A protein surface that sets acidic side chains beside exposed hydrophobic ones poses a double problem: a binder must cover the nonpolar groups without stranding charges away from water. Here that surface belongs to a DUF771 domain-containing protein from Carnobacterium, and the binder is an antibody Fv. All structures are modeled, and the binding effects estimated from them have not been tested in the laboratory.

The target sequence is: MALDELVNELIEIKVNEKMHQLKSEMDLFKPFFKINILSDEIEKTPKWIRENLCTDELMKKKLVKKIGGEWHFRNPEIFKYLHDEWWLKK

The starting Fv is: VH: EVQLLESGGGLVQPGGSLRLSCAASGFTLSNKELSWVRQAPGKGLEWVSSIMRYIGFAYYADSVKGRFTISRDNSKNTLYLQMNSLRAEDTAVYYCARLPRQWDLGERENMVWGQGTTVTVSS VL: QAVLTQPASLSASPGASASLTCTLRSGISVGSIWIYWYQQKPGSPPQYLLRYLSDSIKQQGSGVPSRFSGSKDASANAGILLISGLQSEDEADYYCMIDLFFREVFGGGTKLTVL

Predicted complex (target, then binder):
């Protein structure tokens, strides 16, 4: 019975889980983040976000930009915009 | 065991200030969105404020914006509500709550509320 | 115009079903929004029951009996909490909630009486 080998395997599994969590957490601290992060935080589909937030207006406000074919959203200003301005316009 | 425990309520005159605390145990506060929800005597639930996980973007009901400040101290695993310029209509039981969000869909335990702390604003 | 409207009270018999509605204001469609439901018994804090987006995307709260279920009525622009097989312990206040982009909004609540 290789108890030490079992303990080392469990440590490796825990470390890998921690690394995946940390990578996801790091994306939330970036000055811009991608659509999947925004989708989770505002509870709207990527389709809805593309149709409603990836607009010339919001690009002019520097809240969203397209880099390398992917939409990026300014952190935390996009949340402030949604909280302060979106529902005022109905 | 997962728990939220509010404290800091009391009797205060209009224009006064109080700081509410919410101590969390059994989970890490910064990983979750935390909220304050209040209930005036005989009335329904009213959301007051929330703070986003990790980055800590704070947001407020219109009725308290500019007067209340939500914050957290990760080293103490504690959420705060600083209440300034208190008014009679702020009289309520204040609950600390973890409200469910889309990112935690696989986690249905630990959507807990504290027992509340009472704030009374009266001359 | 309230953002969410719930009937103030509802009565039903033990063993029957109760259908609690949560109607969204004109301009806010029920179709693409999570509806959250909470139960509150006298003298206690609220408790999370369930949340409903669609039949395929929903969540029952821990320990919440399966006789509690969520749905939507698109023609009425409403979320629905269905409680089947009513028991006396289901007598409580029930609140719906939605998130309007970092504005959490509760309904006024429905007092359910089981007679």

HC and LC mark the binder's heavy and light chains, and residues without either label belong to the target. Numbering runs sequentially along each chain and follows no antibody scheme.

At the start, CDR-H2 lies against Leu28 and Phe79, HC Arg53 and HC Arg101 pair with Glu41 and Glu43, and CDR-L3 covers the region around His83 and Trp87. Each round modifies the parent, meaning the best design so far, and is judged against it.

Round 1 combines LC p.Phe101Met and LC p.Arg103Val, and is predicted to be neutral. The phenylalanine lies among Ile42, Lys44, Trp48, Leu82, Trp86 and Trp87, with the arginine against His83. In the variant the binder shifts: methionine meets Met19, Phe79, Lys80 and His83, and valine meets Lys18. The tie therefore says little about whether these side chains are interchangeable in place. The parent stays.

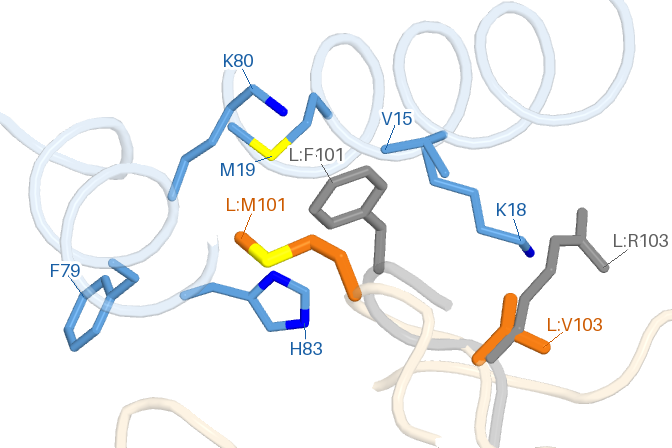
LC p.Phe101Met and LC p.Arg103Val near Lys18, Met19, Phe79 and His83, with the old binder overlaid on the new pose, old side chains gray, new ones orange and target residues blue. Dashes in these pictures mark polar contacts in a single prediction; the text counts only contacts that most of the models share.

Round 2 introduces HC p.Ile55Phe and LC p.Ser32Glu, and the variant is predicted to bind better. The ring keeps isoleucine's contacts with Leu28 and Phe79 and exchanges Phe29 for Ile37 and Glu41, plausibly filling this patch more fully. LC Glu32 loses serine's backbone hydrogen bond to Lys44, while HC Arg53 and HC Arg101 gain salt bridges to Asp40. Neither substitution can be credited alone, and both carry forward.

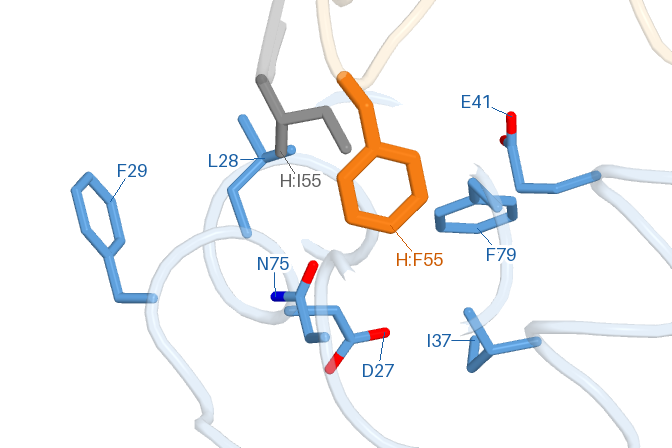
HC p.Ile55Phe with Leu28, Phe29, Ile37, Glu41 and Phe79.

In round 3, HC p.Arg101Ala with LC p.Phe101Tyr comes out far behind in the prediction. Alanine cannot supply arginine's salt bridge to Asp40, and tyrosine adds a hydroxyl to a ring surrounded largely by nonpolar groups. Either could be costly, but the variant has no reliable modeled placement to inspect.

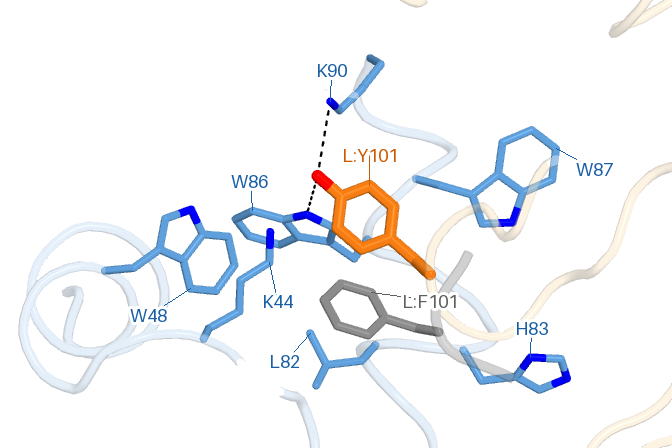
LC p.Phe101Tyr with Trp48, Leu82, Trp86 and Trp87.

Round 4 tries HC p.Gln102His and LC p.Gly27Lys, with a strongly negative predicted effect. In the parent, the glutamine rests against Glu43 and makes a backbone hydrogen bond with it, while the glycine only grazes Lys90. A rigid imidazole may fit poorly, or the added lysine may repel Lys90, though the new contacts are too uncertain to tell.

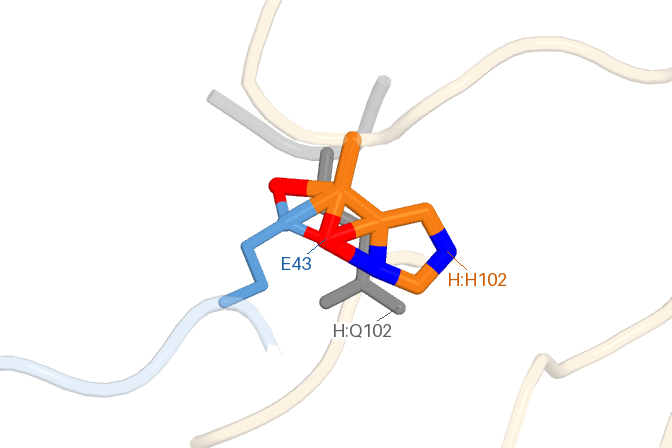
HC p.Gln102His beside Glu43.

Round 5, LC p.Leu100Phe plus LC p.Arg103Ser, is predicted to be highly deleterious. The leucine lies against Trp87, and the arginine hydrogen-bonds to His83. No dependable arrangement emerges for the variant, so crowding by phenylalanine and the short reach of serine remain possibilities only.

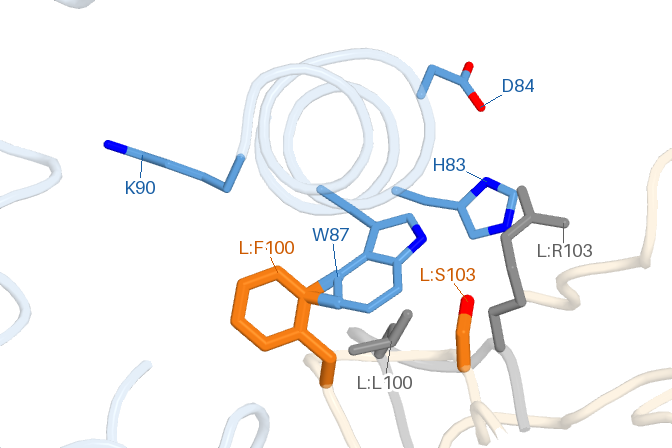
LC p.Leu100Phe and LC p.Arg103Ser with His83, Asp84, Trp87 and Lys90.

With HC p.Arg53Phe and LC p.Gly27Ile, the round 6 variant is predicted to bind much worse. The parent's arginine pairs with Asp40 and Glu41, charges that a phenyl ring cannot balance. Replacing glycine with branched isoleucine could also strain CDR-L1. Where this variant would sit is unclear.

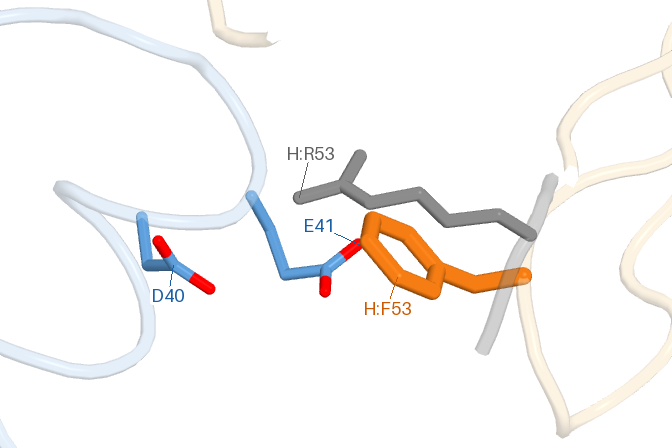
HC p.Arg53Phe beside Asp40 and Glu41.

Round 7 pairs HC p.Arg53Tyr with HC p.Arg101Ser and falls far behind in the prediction. Both arginines form salt bridges with Asp40, and both replacements are uncharged. The variant's contacts are unresolved, but poorer complementarity to the acidic patch is a reasonable inference. The round 2 design remains the parent.

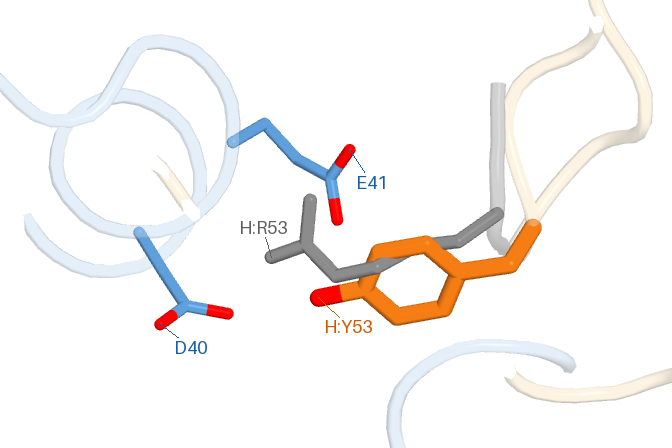
HC p.Arg53Tyr beside Asp40 and Glu41.

Round 8 makes HC p.Met52Ser and HC p.Tyr54Lys, and the predicted effect is strongly positive. Where methionine simply lies against Glu41 and Phe79, serine hydrogen-bonds to Glu41. The tyrosine only brushes the target, whereas lysine contacts Leu28 and makes a backbone hydrogen bond to Glu41. HC Phe55 gains such a bond too, and LC Arg25 reaches the backbone of Leu88.

A carboxylate covered by a binder needs hydrogen bonds to replace those it had with water. The revised loop appears to provide them for Glu41, which may explain the pair's benefit even though HC Glu33 now approaches the like-charged Glu43. This variant becomes the parent.

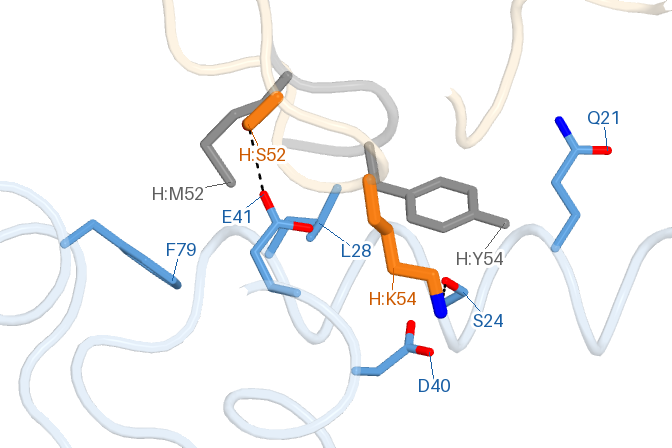
HC p.Met52Ser and HC p.Tyr54Lys with Leu28, Asp40, Glu41 and Phe79.

In round 9, HC p.Phe55Glu and LC p.Phe101Ile are together predicted to be severely deleterious. HC Phe55 now contacts Leu28, Phe33, Ile37, Glu41 and Phe79, so glutamate would bring negative charge into an oily patch beside another acid. Isoleucine may also underfill the space among the tryptophans. Both explanations rest on the parent's structure, since the variant cannot be placed with confidence.

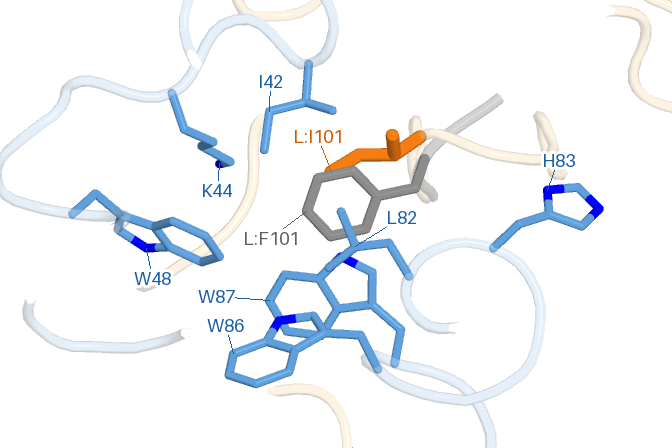
LC p.Phe101Ile with Ile42, Trp48, Leu82, Trp86 and Trp87.

Round 10 brings HC p.Tyr59Ser and LC p.Glu32Tyr, and binding is predicted to be far worse. The parent's tyrosine leans on His83 and its glutamate on Trp87. Serine would offer His83 less surface, and the new ring might not fit beside Trp87, but no trustworthy geometry separates these ideas.

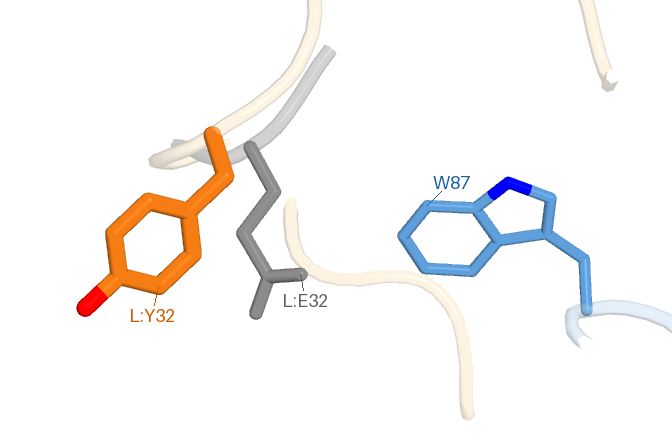
LC p.Glu32Tyr beside Trp87.

Round 11, HC p.Phe55Ile with HC p.Phe57Val, comes out behind in the prediction. Isoleucine retains Leu28, Glu41 and Phe79 but no longer reaches Phe33 or Ile37. Valine only skims Pro76 and Phe79, where the ring made close contact. Together the smaller side chains seem to leave this hydrophobic surface less well covered.

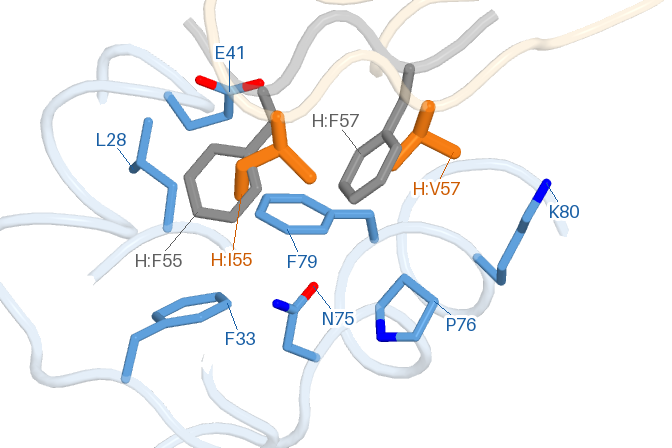
HC p.Phe55Ile and HC p.Phe57Val with Leu28, Phe33, Pro76 and Phe79.

For round 12, HC p.Arg53Tyr and LC p.Arg103Ser, the predicted effect is large and negative. In this parent, HC Arg53 pairs with Asp40, while LC Arg103 pairs with Asp84, hydrogen-bonds to His83 and touches Leu88. Removing both charges probably weakens separate parts of the interface, although the variant's own contacts are uncertain.

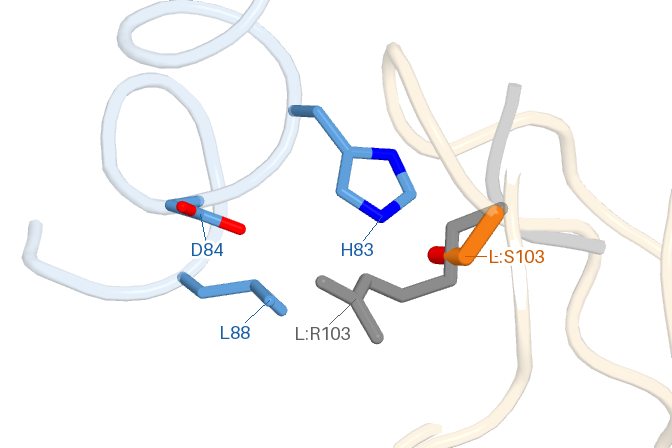
LC p.Arg103Ser with His83, Asp84 and Leu88.

Round 13 tests HC p.Arg101Lys and LC p.Leu100Ile, giving a variant predicted to bind worse. Lysine keeps the Asp40 salt bridge but loses the one to Glu43 and the hydrogen bond to the Asp40 backbone. Isoleucine still meets Trp87, as LC Arg103 now does, but LC Ile28 and LC Glu32 lose it. Preserving charge and hydrophobicity is apparently not enough when shape changes.

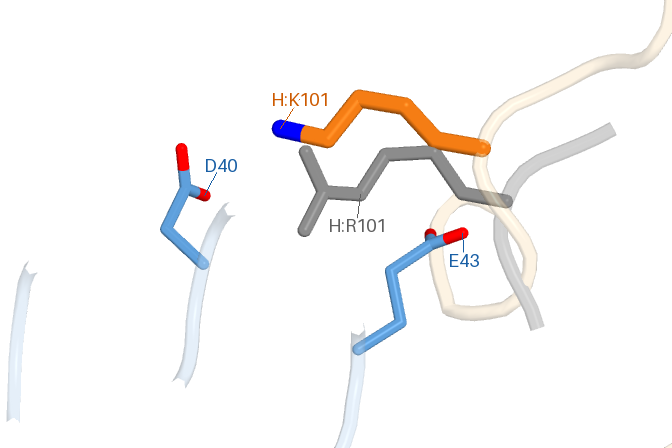
HC p.Arg101Lys with Asp40 and Glu43.

In round 14, HC p.Phe55Ile and LC p.Glu32Ser put the variant far behind in the prediction. This reverses round 2, removing the ring that reaches Phe33 and Ile37 and the glutamate beside Trp87. No secure placement results, which suggests that the round 2 pair still matters in the revised binder.

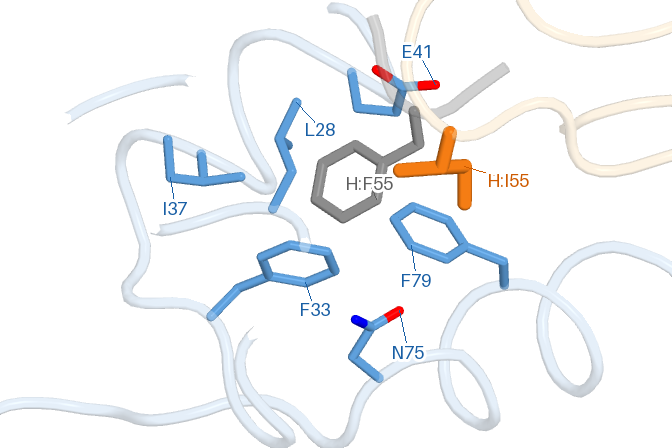
HC p.Phe55Ile with Leu28, Phe33, Ile37, Glu41 and Phe79.

Round 15 combines HC p.Phe55Lys with LC p.Leu100Thr and is predicted to be strongly deleterious. Both exchange a nonpolar side chain for a more polar one, at the Leu28 patch and at Trp87 respectively. Lost hydrophobic contact is a likely cause, though the modeled complex is too doubtful to confirm it.

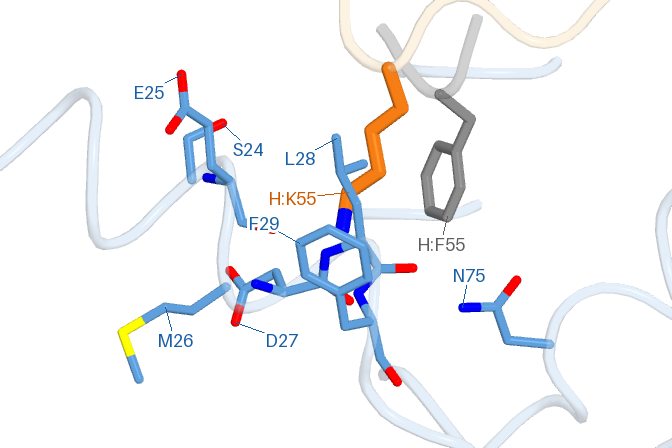
HC p.Phe55Lys with Glu25, Asp27, Leu28 and Phe29.

Round 16 applies HC p.Arg53Tyr and HC p.Arg101His, and the predicted effect is negative. Both rings lie against Asp40, and histidine keeps the hydrogen bond to its backbone, but the salt bridges to Asp40 and Glu43 disappear. The model can therefore dock a binder lacking these arginines, although it seems to prefer their charge pairing. The parent is kept.

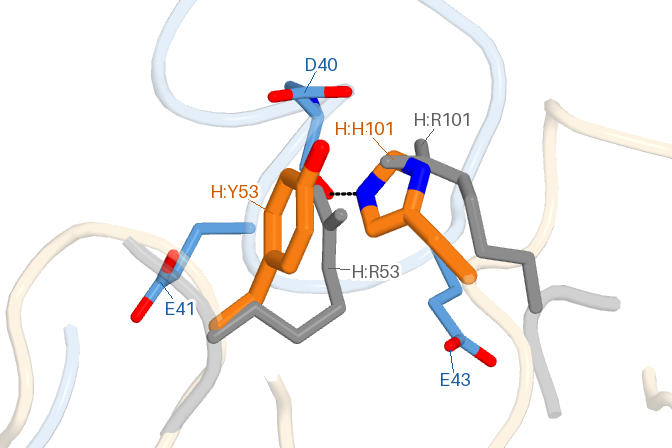
HC p.Arg53Tyr and HC p.Arg101His with Asp40, Glu41 and Glu43.

The best design overall comes from round 8 and carries HC p.Met52Ser, HC p.Tyr54Lys, HC p.Ile55Phe and LC p.Ser32Glu. It is predicted to bind far better than the starting Fv, with moderate confidence in its modeled interface.

Its sequence is: VH: EVQLLESGGGLVQPGGSLRLSCAASGFTLSNKELSWVRQAPGKGLEWVSSISRKFGFAYYADSVKGRFTISRDNSKNTLYLQMNSLRAEDTAVYYCARLPRQWDLGERENMVWGQGTTVTVSS VL: QAVLTQPASLSASPGASASLTCTLRSGISVGEIWIYWYQQKPGSPPQYLLRYLSDSIKQQGSGVPSRFSGSKDASANAGILLISGLQSEDEADYYCMIDLFFREVFGGGTKLTVL

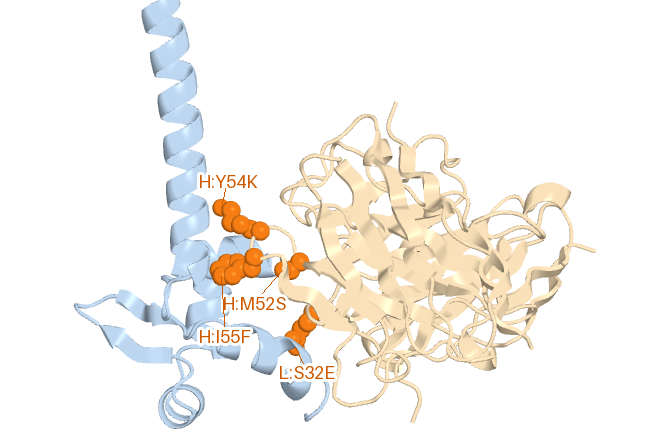
The whole final complex, with the target pale blue, the binder pale orange and side chains that differ from the start as orange spheres.

Along the target's acidic stretch, the predictions favor hydrogen-bond donors and well-placed positive charge: arginines at HC 53 and HC 101 for Asp40, the latter also reaching Glu43, and the combination of HC Ser52 and HC Lys54 around Glu41. On the neighboring hydrophobic patch they favor aromatic rings, with HC Phe55 spanning Leu28, Phe33, Ile37 and Phe79, and HC Phe57 covering Pro76.

Around the tryptophans, the preferred arrangement has LC Phe101 among Trp48, Trp86 and Trp87, with LC Leu100 and LC Glu32 also against Trp87. HC Tyr59 and LC Arg103 engage His83, and that arginine extends to Asp84.

Because substitutions come in pairs, these individual assignments remain inferences. Taken together, the predictions argue against removing the arginines that face Asp40, placing a charge at HC 55, or shrinking the rings that cover the hydrophobic patch.